# Fitting an antibody Fv to a GCN5-related N-acetyltransferase

This site on a GCN5-related N-acetyltransferase from Hyphomicrobiales poses a mixed chemical problem. Two adjacent tryptophans sit on a helix, near a stretch rich in charged and polar side chains. A binder has to cover the aromatic rings while compensating any polar groups it takes out of water.

The target sequence: MTDFQWVEKLAPEQYSEFHEFYSKEWWTSERTLDDVTHMLAHCDLLLFCLDAESRIAGFARVLTDFTFKAMVFDVIVSEKHRGQGLGQALVERILNQEKLKRVKSFELYCPERLVPFYEKLGFVKGTSSLLFNQR

The starting Fv: VH: QVQLVQSGAEVKKPGASVKVSCKASGYTFTSYYIHWVRQAPGQGLEWMGYIDGYSGYTKYHQNFKDRVTMTRDTSISTAYMELSRLRSDDTAVYYCARYLLLGGIPIGFGYWGQGTTVTVSS VL: DIVMSQSPSSLSASVGDRVTITCKSSQSLYSDEIDNAILAWYQQKPGKSPKLLIYWASNRASGVPDRFSGSGSGTDFTLTISSLQPEDFATYYCQQFLRGRTFGQGTKLEIK

Structure prediction before any mutation:
């Protein structure tokens, strides 16, 4: 039985390991270590899942006003640990955070294929448009 | 606007090294990788690697990793690619490139330098 | 590396023709993050840098004329020029960036 450890911050010596874990997704593959480190310093809540060897197995981050909205970003599980319910566990731990108990709305973006997964966790598909400013 | 401006053409002998520069402007240099892509005469495009503009971390394609060195100078927003032990089949145009992002996600190489022709001949 | 194969290697066509260029990958390029394939198309004119035409298989980049379209899924992709213009004489490349970065060998389009 694999034991997982759940932490809300990393030691500075773990930042390079995190960047390697984080940038393996094609959609994060262009994010520099500097920007990722800056991101970690500016999120309102971080959640890391560590495996039995204290290696990073999962991650999620939250931006919030602690009152009306919490945006959940970057729900990521390492390839090695997929299929063990860690994605669900990451989201459930965020939804049940004591410091977020006043939050009226938890929100996220996901591909269409994942809508059924999040619906089982109590999310409902919205109708708003998402617009980008090109950079 | 984003611009990548490369150093001029080079003529080298087999066994020499060449160092190509790529000066970036119009964006935060330390927030993006600079990629290098080459194109031999009449041939396709070949990805060589990238450098992190901030940390200097590099990733090289296996075909180049024992001969290529990428560096940068953040004070002048410039990336460098050095290829050593040149052979005649290293004759090519060398490009630097940066991904274009939409919603923080890469969509393709939207920004290219003008290219630097490197000719390797005895 | 994911291998990208283009066909044909070269093609001659007349102004006004409909032109189709194909690209095949050795592995699926699908990503559920964008519900599409992680594939780009580039145009390169002689002596010039490549220009991004199509991203994520089917989306036109800014400023690209409506006559260019991309389609396909999984491992099989096409670039279509619906009514060939004289300025479309160029070499066209596909590129995947799901895992690593690899280009097709190119398709040279010549106008008769």
């Amino acid at each position: 039985m694999t034991d997982f450890q759940w932490v809300e911050k990393l030691a500075p010596e773990q930042y390079s390991e995190f960047h390697e874990f984080y940038s393996k997704e094609w959609w994060t593959s262009e994010r520099t270590l500097d920007d990722v480190t800056h991101m970690l310093a500016h999120c309102d809540l971080l959640l890391f899942c560590l495996d039995a060897e204290s290696r990073i197995a999962g991650f999620a981050r939250v931006l919030t006003d602690f009152t009306f909205k919490a945006m959940v970003f970057d729900v990521i599980v390492s390839e090695k640990h997929r299929g063990q319910g860690l994605g669900q566990a990451l989201v459930e731990r965020i939804l049940n955070q004591e410091k977020l108990k006043r939050v009226k709305s938890f929100e996220l973006y996901c591909p269409e294929r994942l809508v059924p997964f999040y619906e089982k966790l109590g999310f409902v598909k919205g109708t708003s448009s998402l617009l980008f400013n090109q950079r | 606007q984003v611009q990548l401006v490369q150093s001029g053409a080079e003529v080298k002998k087999p066994g020499a090294s060449v160092k190509v520069s790529c000066k970036a402007s119009g964006y935060t240099f330390t927030s993006y990788y600079i990629h290098w892509v080459r194109q031999a005469p009449g041939q396709g495009l070949e990805w060589m690697g990238y450098i992190d503009g901030y940390s200097g971390y590099t990733k090289y394609h296996q075909n180049f990793k024992d001969r290529v060195t990428m560096t940068r100078d953040t004070s002048i927003s410039t990336a460098y690619m050095e290829l050593s032990r040149l052979r005649s089949d290293d004759t090519a145009v060398y490009y630097c490139a940066r991904y274009l992002l939409l919603g923080g996600i890469p969509i393709g190489f939207g920004y290219w330098g003008q290219g630097t022709t490197v000719t390797v001949s005895s | 590396d994911i291998v990208m194969s283009q066909s044909p290697s070269s093609l001659s066509a007349s102004v006004g023709d409909r032109v189709t260029i194909t690209c095949k990958s050795s592995q699926s390029l699908y990503s559920d993050e964008i519900d599409n394939a992680i594939l780009a198309w580039y145009q390169q004119k002689p002596g010039k840098s490549p220009k991004l035409l199509i991203y994520w298989a089917s989306n036109r980049a800014s400023g690209v004329p409506d006559r260019f379209s991309g389609s396909g899924s999984g491992t099989d992709f096409t670039l279509t020029i619906s009514s060939l213009q004289p300025e479309d004489f160029a070499t066209y490349y596909c590129q995947q960036f799901l895992r690593g970065r690899t280009f097709g060998q190119g398709t040279k389009l010549e106008i008769k």

All structures and binding effects here are computed, and nothing has been measured. Numbering is sequential along each chain. Binder residues are marked VH or VL, and unmarked residues belong to the target. Each candidate is compared with the parent sequence, meaning the best design so far.

## 1. VL Glu33 to Arg

Against the parent sequence, VL Glu33 to Arg is predicted to leave binding about the same. Both side chains lie against Trp26 and Trp27 from CDR-L1, which suggests that the contact uses their aliphatic stems and is indifferent to charge. The glutamate stays.

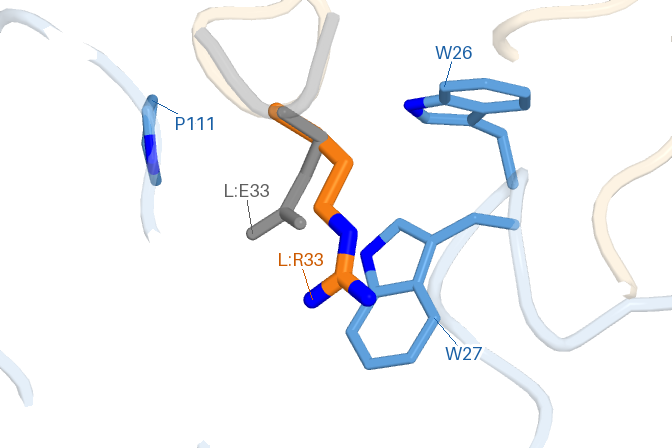
VL Glu33 (gray, old) to Arg (orange, new), with target residues Trp26, Trp27 and Pro111 in blue. These views use one predicted model apiece and draw its polar contacts as dashes; only those that persist from model to model count as bonds in the text.

## 2. VH Pro106 to Trp

Relative to the parent, VH Pro106 to Trp makes a poorer predicted binder. The CDR-H3 proline nestles against Trp26, Trp27 and Glu30, whereas tryptophan only grazes Glu30. The pose shifts, and VH Tyr99 loses its contact with Glu30. The compact ring probably fits a space that an indole cannot, and may also hold the loop in shape. Proline is retained.

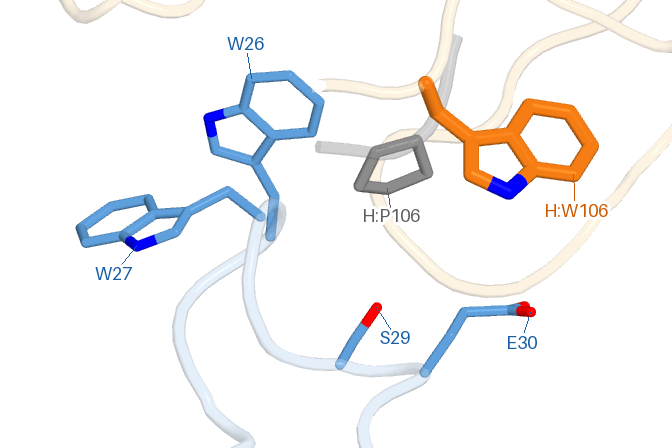
VH Pro106 to Trp, with target Trp26, Trp27, Ser29 and Glu30.

## 3. VH Gly104 to Asp

The computed effect of VH Gly104 to Asp is roughly neutral. This CDR-H3 position keeps its backbone hydrogen bond to Arg31 and adds a salt bridge to it. Elsewhere, the loop trades packing against Gln134 for backbone hydrogen bonds. The new polar contacts may only repay their desolvation cost, and the change is not kept.

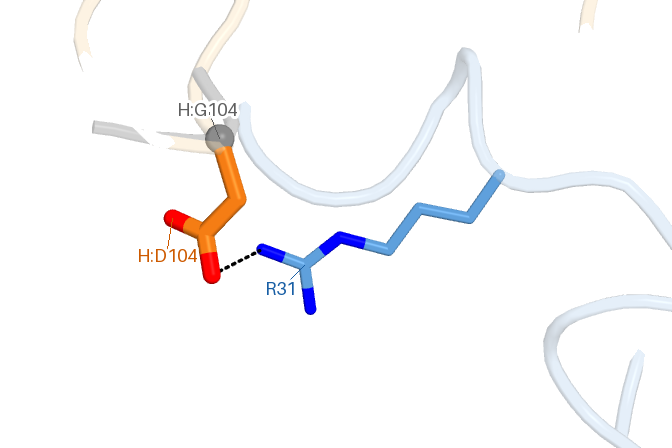
VH Gly104 to Asp, with target Arg31.

## 4. VL Ser31 to Phe

VL Ser31 to Phe is predicted to leave the Fv a far poorer binder than its parent. The CDR-L1 serine both touches Trp26 and hydrogen bonds to it. With phenylalanine, no reliable pose emerges, so the new contacts cannot be read. Losing the hydroxyl and crowding Trp26 are plausible causes. Serine stays.

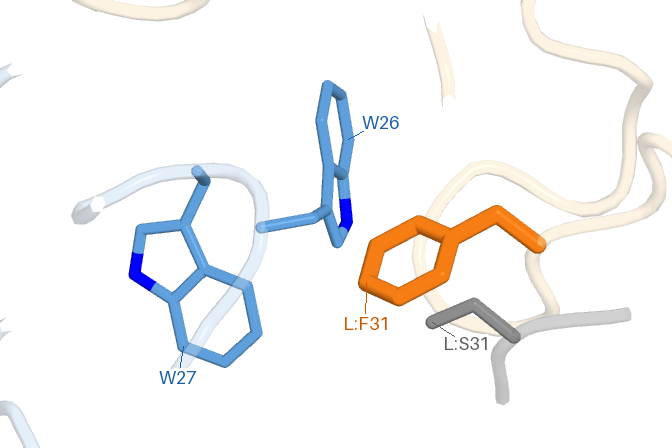
VL Ser31 to Phe, with target Trp26 and Trp27.

## 5. VH Tyr33 to Thr

Compared with the parent, VH Tyr33 to Thr weakens modelled binding. The CDR-H1 tyrosine rests on Glu30 and Thr32 and hydrogen bonds to the Arg31 backbone. Threonine scarcely reaches Glu30, and the hydrogen bonds from VH Ser31 to Asp35 and VH Gly104 to Arg31 also disappear. A hydroxyl on a short side chain seems no substitute for the ring's reach, so tyrosine remains.

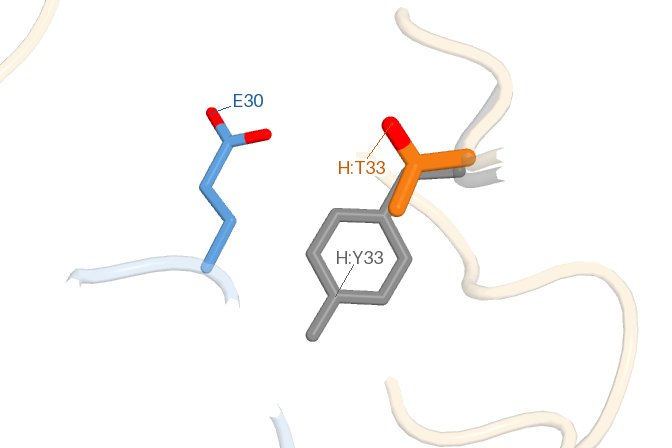
VH Tyr33 to Thr near target Glu30, with the old binder laid onto the new pose.

## 6. VH Ile105 to Met

For VH Ile105 to Met, the predicted effect is favorable. Both residues press against Trp26 and Trp27 from CDR-H3, while VH Leu100 loses contact with Gln134 and VL Phe97 with Trp26. The contacts alone therefore don't explain the gain, although flexible, unbranched methionine may follow the indole surfaces more closely. This candidate becomes the parent sequence.

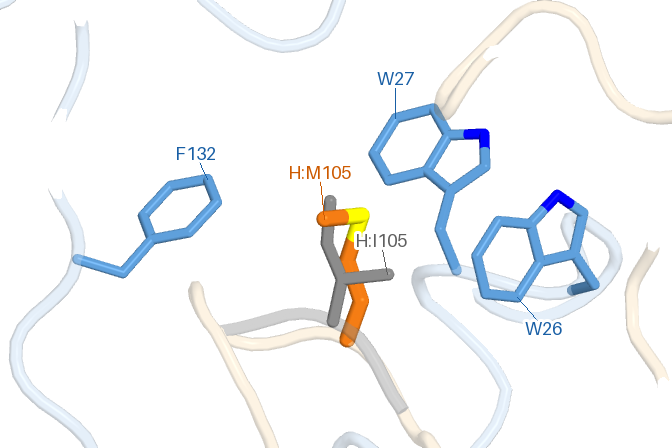
VH Ile105 to Met, with target Trp26, Trp27 and Phe132.

## 7. VH Tyr33 to Asp

Against the new parent, VH Tyr33 to Asp is expected to give a poorer binder. The tyrosine's contacts, which here include a hydrogen bond to His19, give way to a carboxylate close to the negative Glu30, and the pose moves. Repulsion may contribute, but since neutral threonine also does worse, losing the tyrosine is the likely shared cause. The change is dropped.

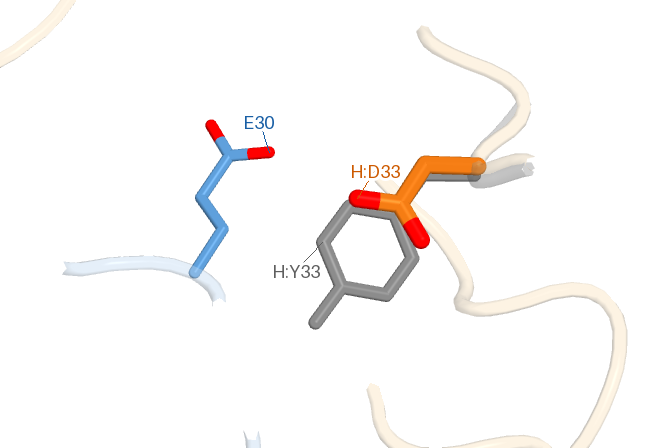
VH Tyr33 to Asp near target Glu30, with the old binder superimposed on the new pose.

## 8. VL Arg101 to Glu

Relative to the parent, VL Arg101 to Glu makes a roughly equivalent predicted binder. A salt bridge from CDR-L3 to Glu30 is replaced by two neighboring negative charges. That looks costly, and the contacts don't explain why it is tolerated, though water might screen the pair. Arginine stays.

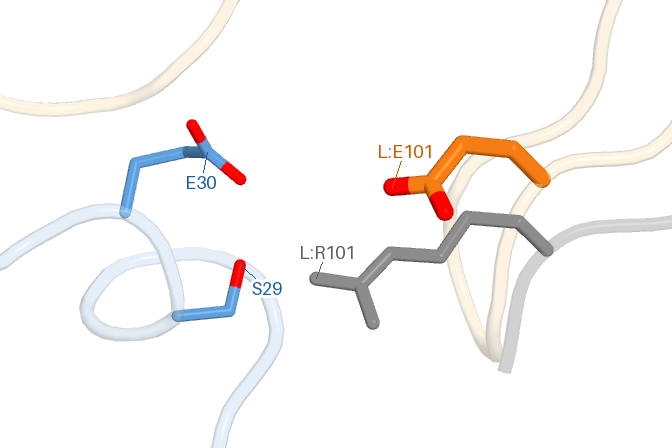
VL Arg101 to Glu, with target Ser29 and Glu30.

## 9. VH Tyr99 to Phe

The computed effect of VH Tyr99 to Phe is strongly favorable. Either ring sits against Glu30 from CDR-H3, and the only chemical difference is the hydroxyl. Hydrogen bonds appear elsewhere, from the VH Thr30 backbone to Thr32 and from VL Arg101 to Ser29.

One reading is that the hydroxyl is buried without a good partner, so removing it lets the interface settle. The contacts do not establish this. Phenylalanine is carried forward alongside VH Met105.

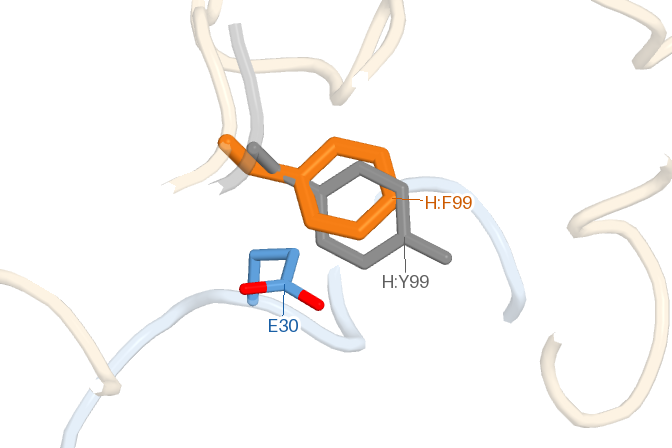
VH Tyr99 to Phe, with target Glu30.

## 10. VL Tyr30 to Leu

VL Tyr30 to Leu is predicted to leave the Fv a better binder than its parent. Tyrosine has no consistent target contact, and leucine only brushes Arg113. Next to it in CDR-L1, however, VL Ser31 gains a backbone hydrogen bond to Arg113 and VL Asp32 meets Leu114, while VH Thr30 and VH Ser31 lose hydrogen bonds. The benefit may be indirect, arising from how CDR-L1 sits. Leucine joins the parent sequence.

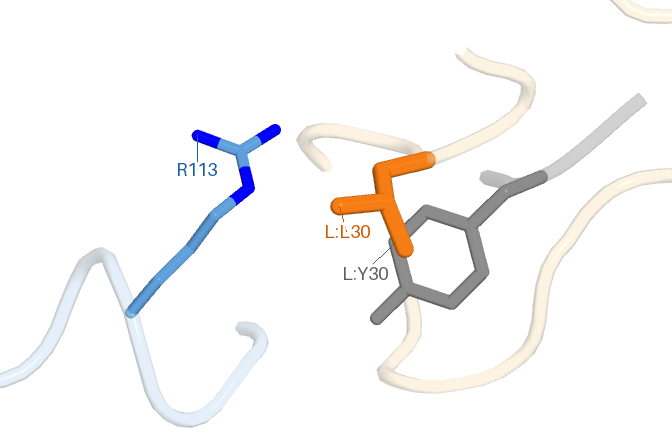
VL Tyr30 to Leu, with target Arg113.

## 11. VH Gly103 to Arg

Compared with the updated parent, VH Gly103 to Arg gives similar modelled binding. Glycine hardly meets Phe132, whereas arginine lies against it and makes a backbone hydrogen bond to Gln134. VL Trp56 loses its own contact with Phe132, so the gains in CDR-H3 may amount to a trade. Glycine is retained.

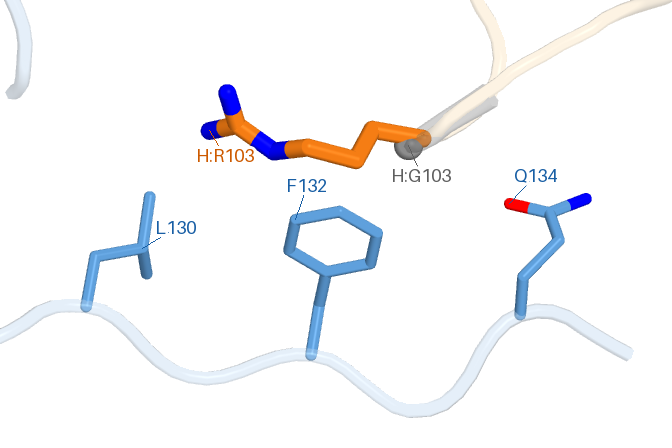
VH Gly103 to Arg, with target Leu130, Phe132 and Gln134.

## 12. VH Ser31 to Ala

For VH Ser31 to Ala, the predicted effect is about neutral. In this parent, the CDR-H1 serine has already lost its hydrogen bond to Asp35, and both residues merely skim Thr32 and Asp35. The hydroxyl apparently has little to contribute. The parent is unchanged.

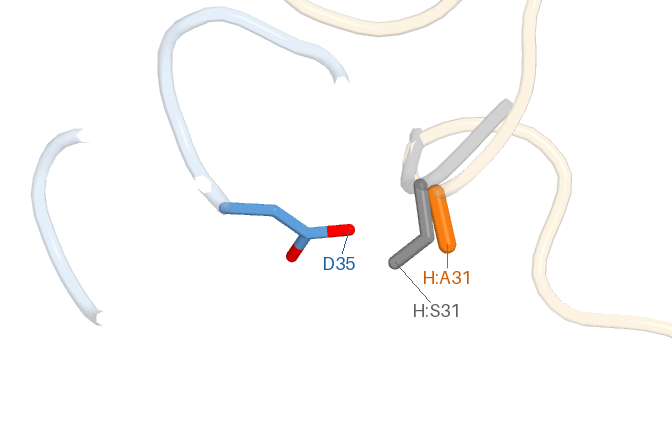
VH Ser31 to Ala, with target Asp35.

## 13. VL Arg101 to Gln

Against the parent, VL Arg101 to Gln is expected to leave binding much as it is. Glutamine gives up the Ser29 hydrogen bond and the Glu30 salt bridge without finding a steady partner, and VL Trp56 loses touch with Phe132. Together with the glutamate result, this suggests that the salt bridge has little net value. The change is not kept.

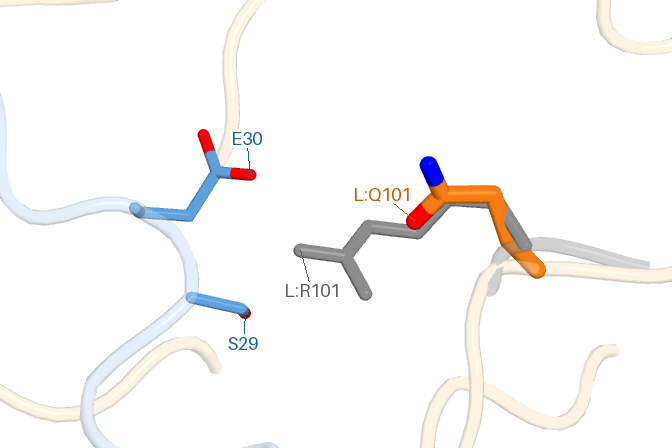
VL Arg101 to Gln, with target Ser29 and Glu30.

## 14. VL Trp56 to Ile

Relative to the parent, VL Trp56 to Ile makes a weaker predicted binder. The CDR-L2 tryptophan touches both Trp26 and Phe132, while the smaller isoleucine holds neither. Candidates 11 and 13 lose the Phe132 contact without a clear penalty, so Trp26 is probably the more important partner. Tryptophan stays.

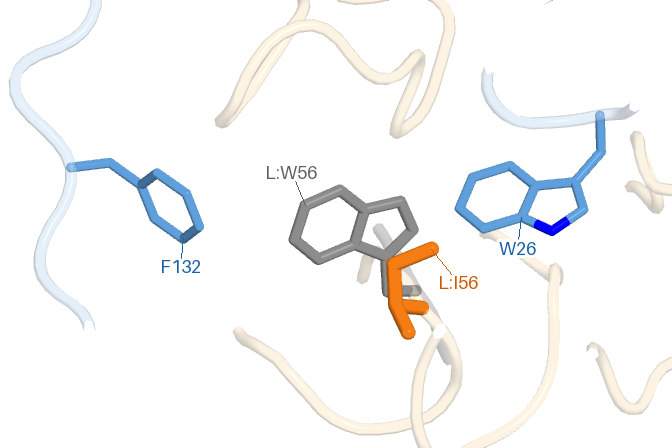
VL Trp56 to Ile, with target Trp26 and Phe132.

## 15. VL Glu33 to Tyr

The computed effect of VL Glu33 to Tyr is essentially neutral. Tyrosine keeps the contact with Trp26 and Trp27, while VL Asp32 comes away from Leu114. With glutamate, arginine and tyrosine all faring alike, this position seems to accept long side chains of quite different chemistry. The parent stands.

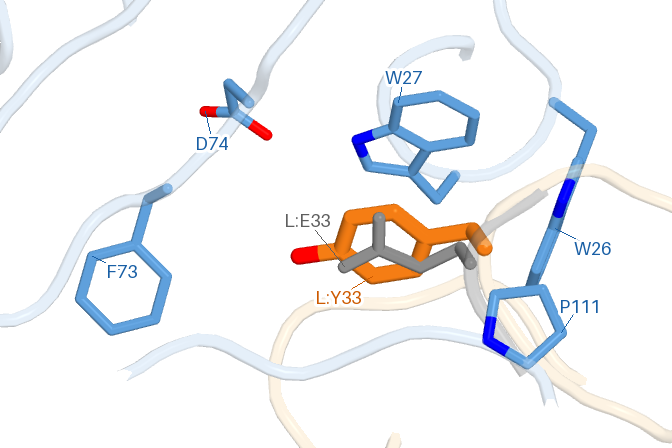
VL Glu33 to Tyr, with target Trp26, Trp27, Phe73, Asp74 and Pro111.

## What this target wants from a binder

The best design of the series combines VH Ile105 to Met, VH Tyr99 to Phe and VL Tyr30 to Leu, and is predicted to bind far better than the starting Fv.

Its sequence: VH: QVQLVQSGAEVKKPGASVKVSCKASGYTFTSYYIHWVRQAPGQGLEWMGYIDGYSGYTKYHQNFKDRVTMTRDTSISTAYMELSRLRSDDTAVYYCARFLLLGGMPIGFGYWGQGTTVTVSS VL: DIVMSQSPSSLSASVGDRVTITCKSSQSLLSDEIDNAILAWYQQKPGKSPKLLIYWASNRASGVPDRFSGSGSGTDFTLTISSLQPEDFATYYCQQFLRGRTFGQGTKLEIK

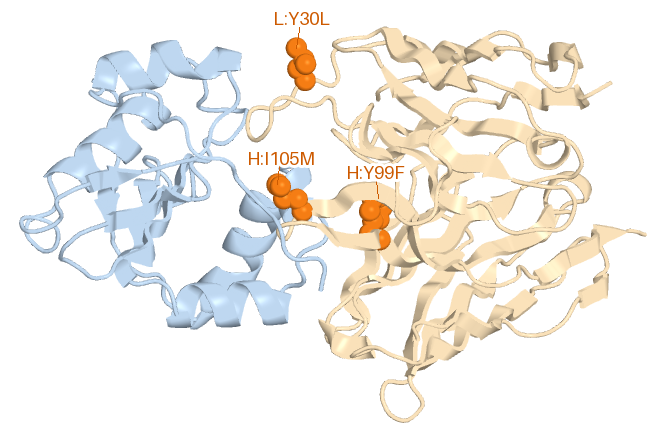
The whole final complex, with the target pale blue, the binder pale orange and side chains that differ from the start as orange spheres.

The predictions favor a close fit around Trp26 and Trp27. Flexible VH Met105 and compact VH Pro106 cover both rings, while broad VL Trp56 and small, hydrogen-bonding VL Ser31 meet Trp26. Nearby, leucine is preferred to tyrosine at VL position 30, despite little direct contact.

Along the loop from Glu30 to Thr32, they favor two aromatic residues with different roles: VH Tyr33, which both packs and hydrogen bonds, and VH Phe99, which does better without a hydroxyl.

Charge appears to matter less at the positions sampled. VL positions 33 and 101 tolerate its reversal, and adding it at VH position 103 or 104 brings no clear predicted gain. The changes to avoid, by these predictions, are bulky rings at VL Ser31 or VH Pro106 and smaller side chains at VH Tyr33 or VL Trp56.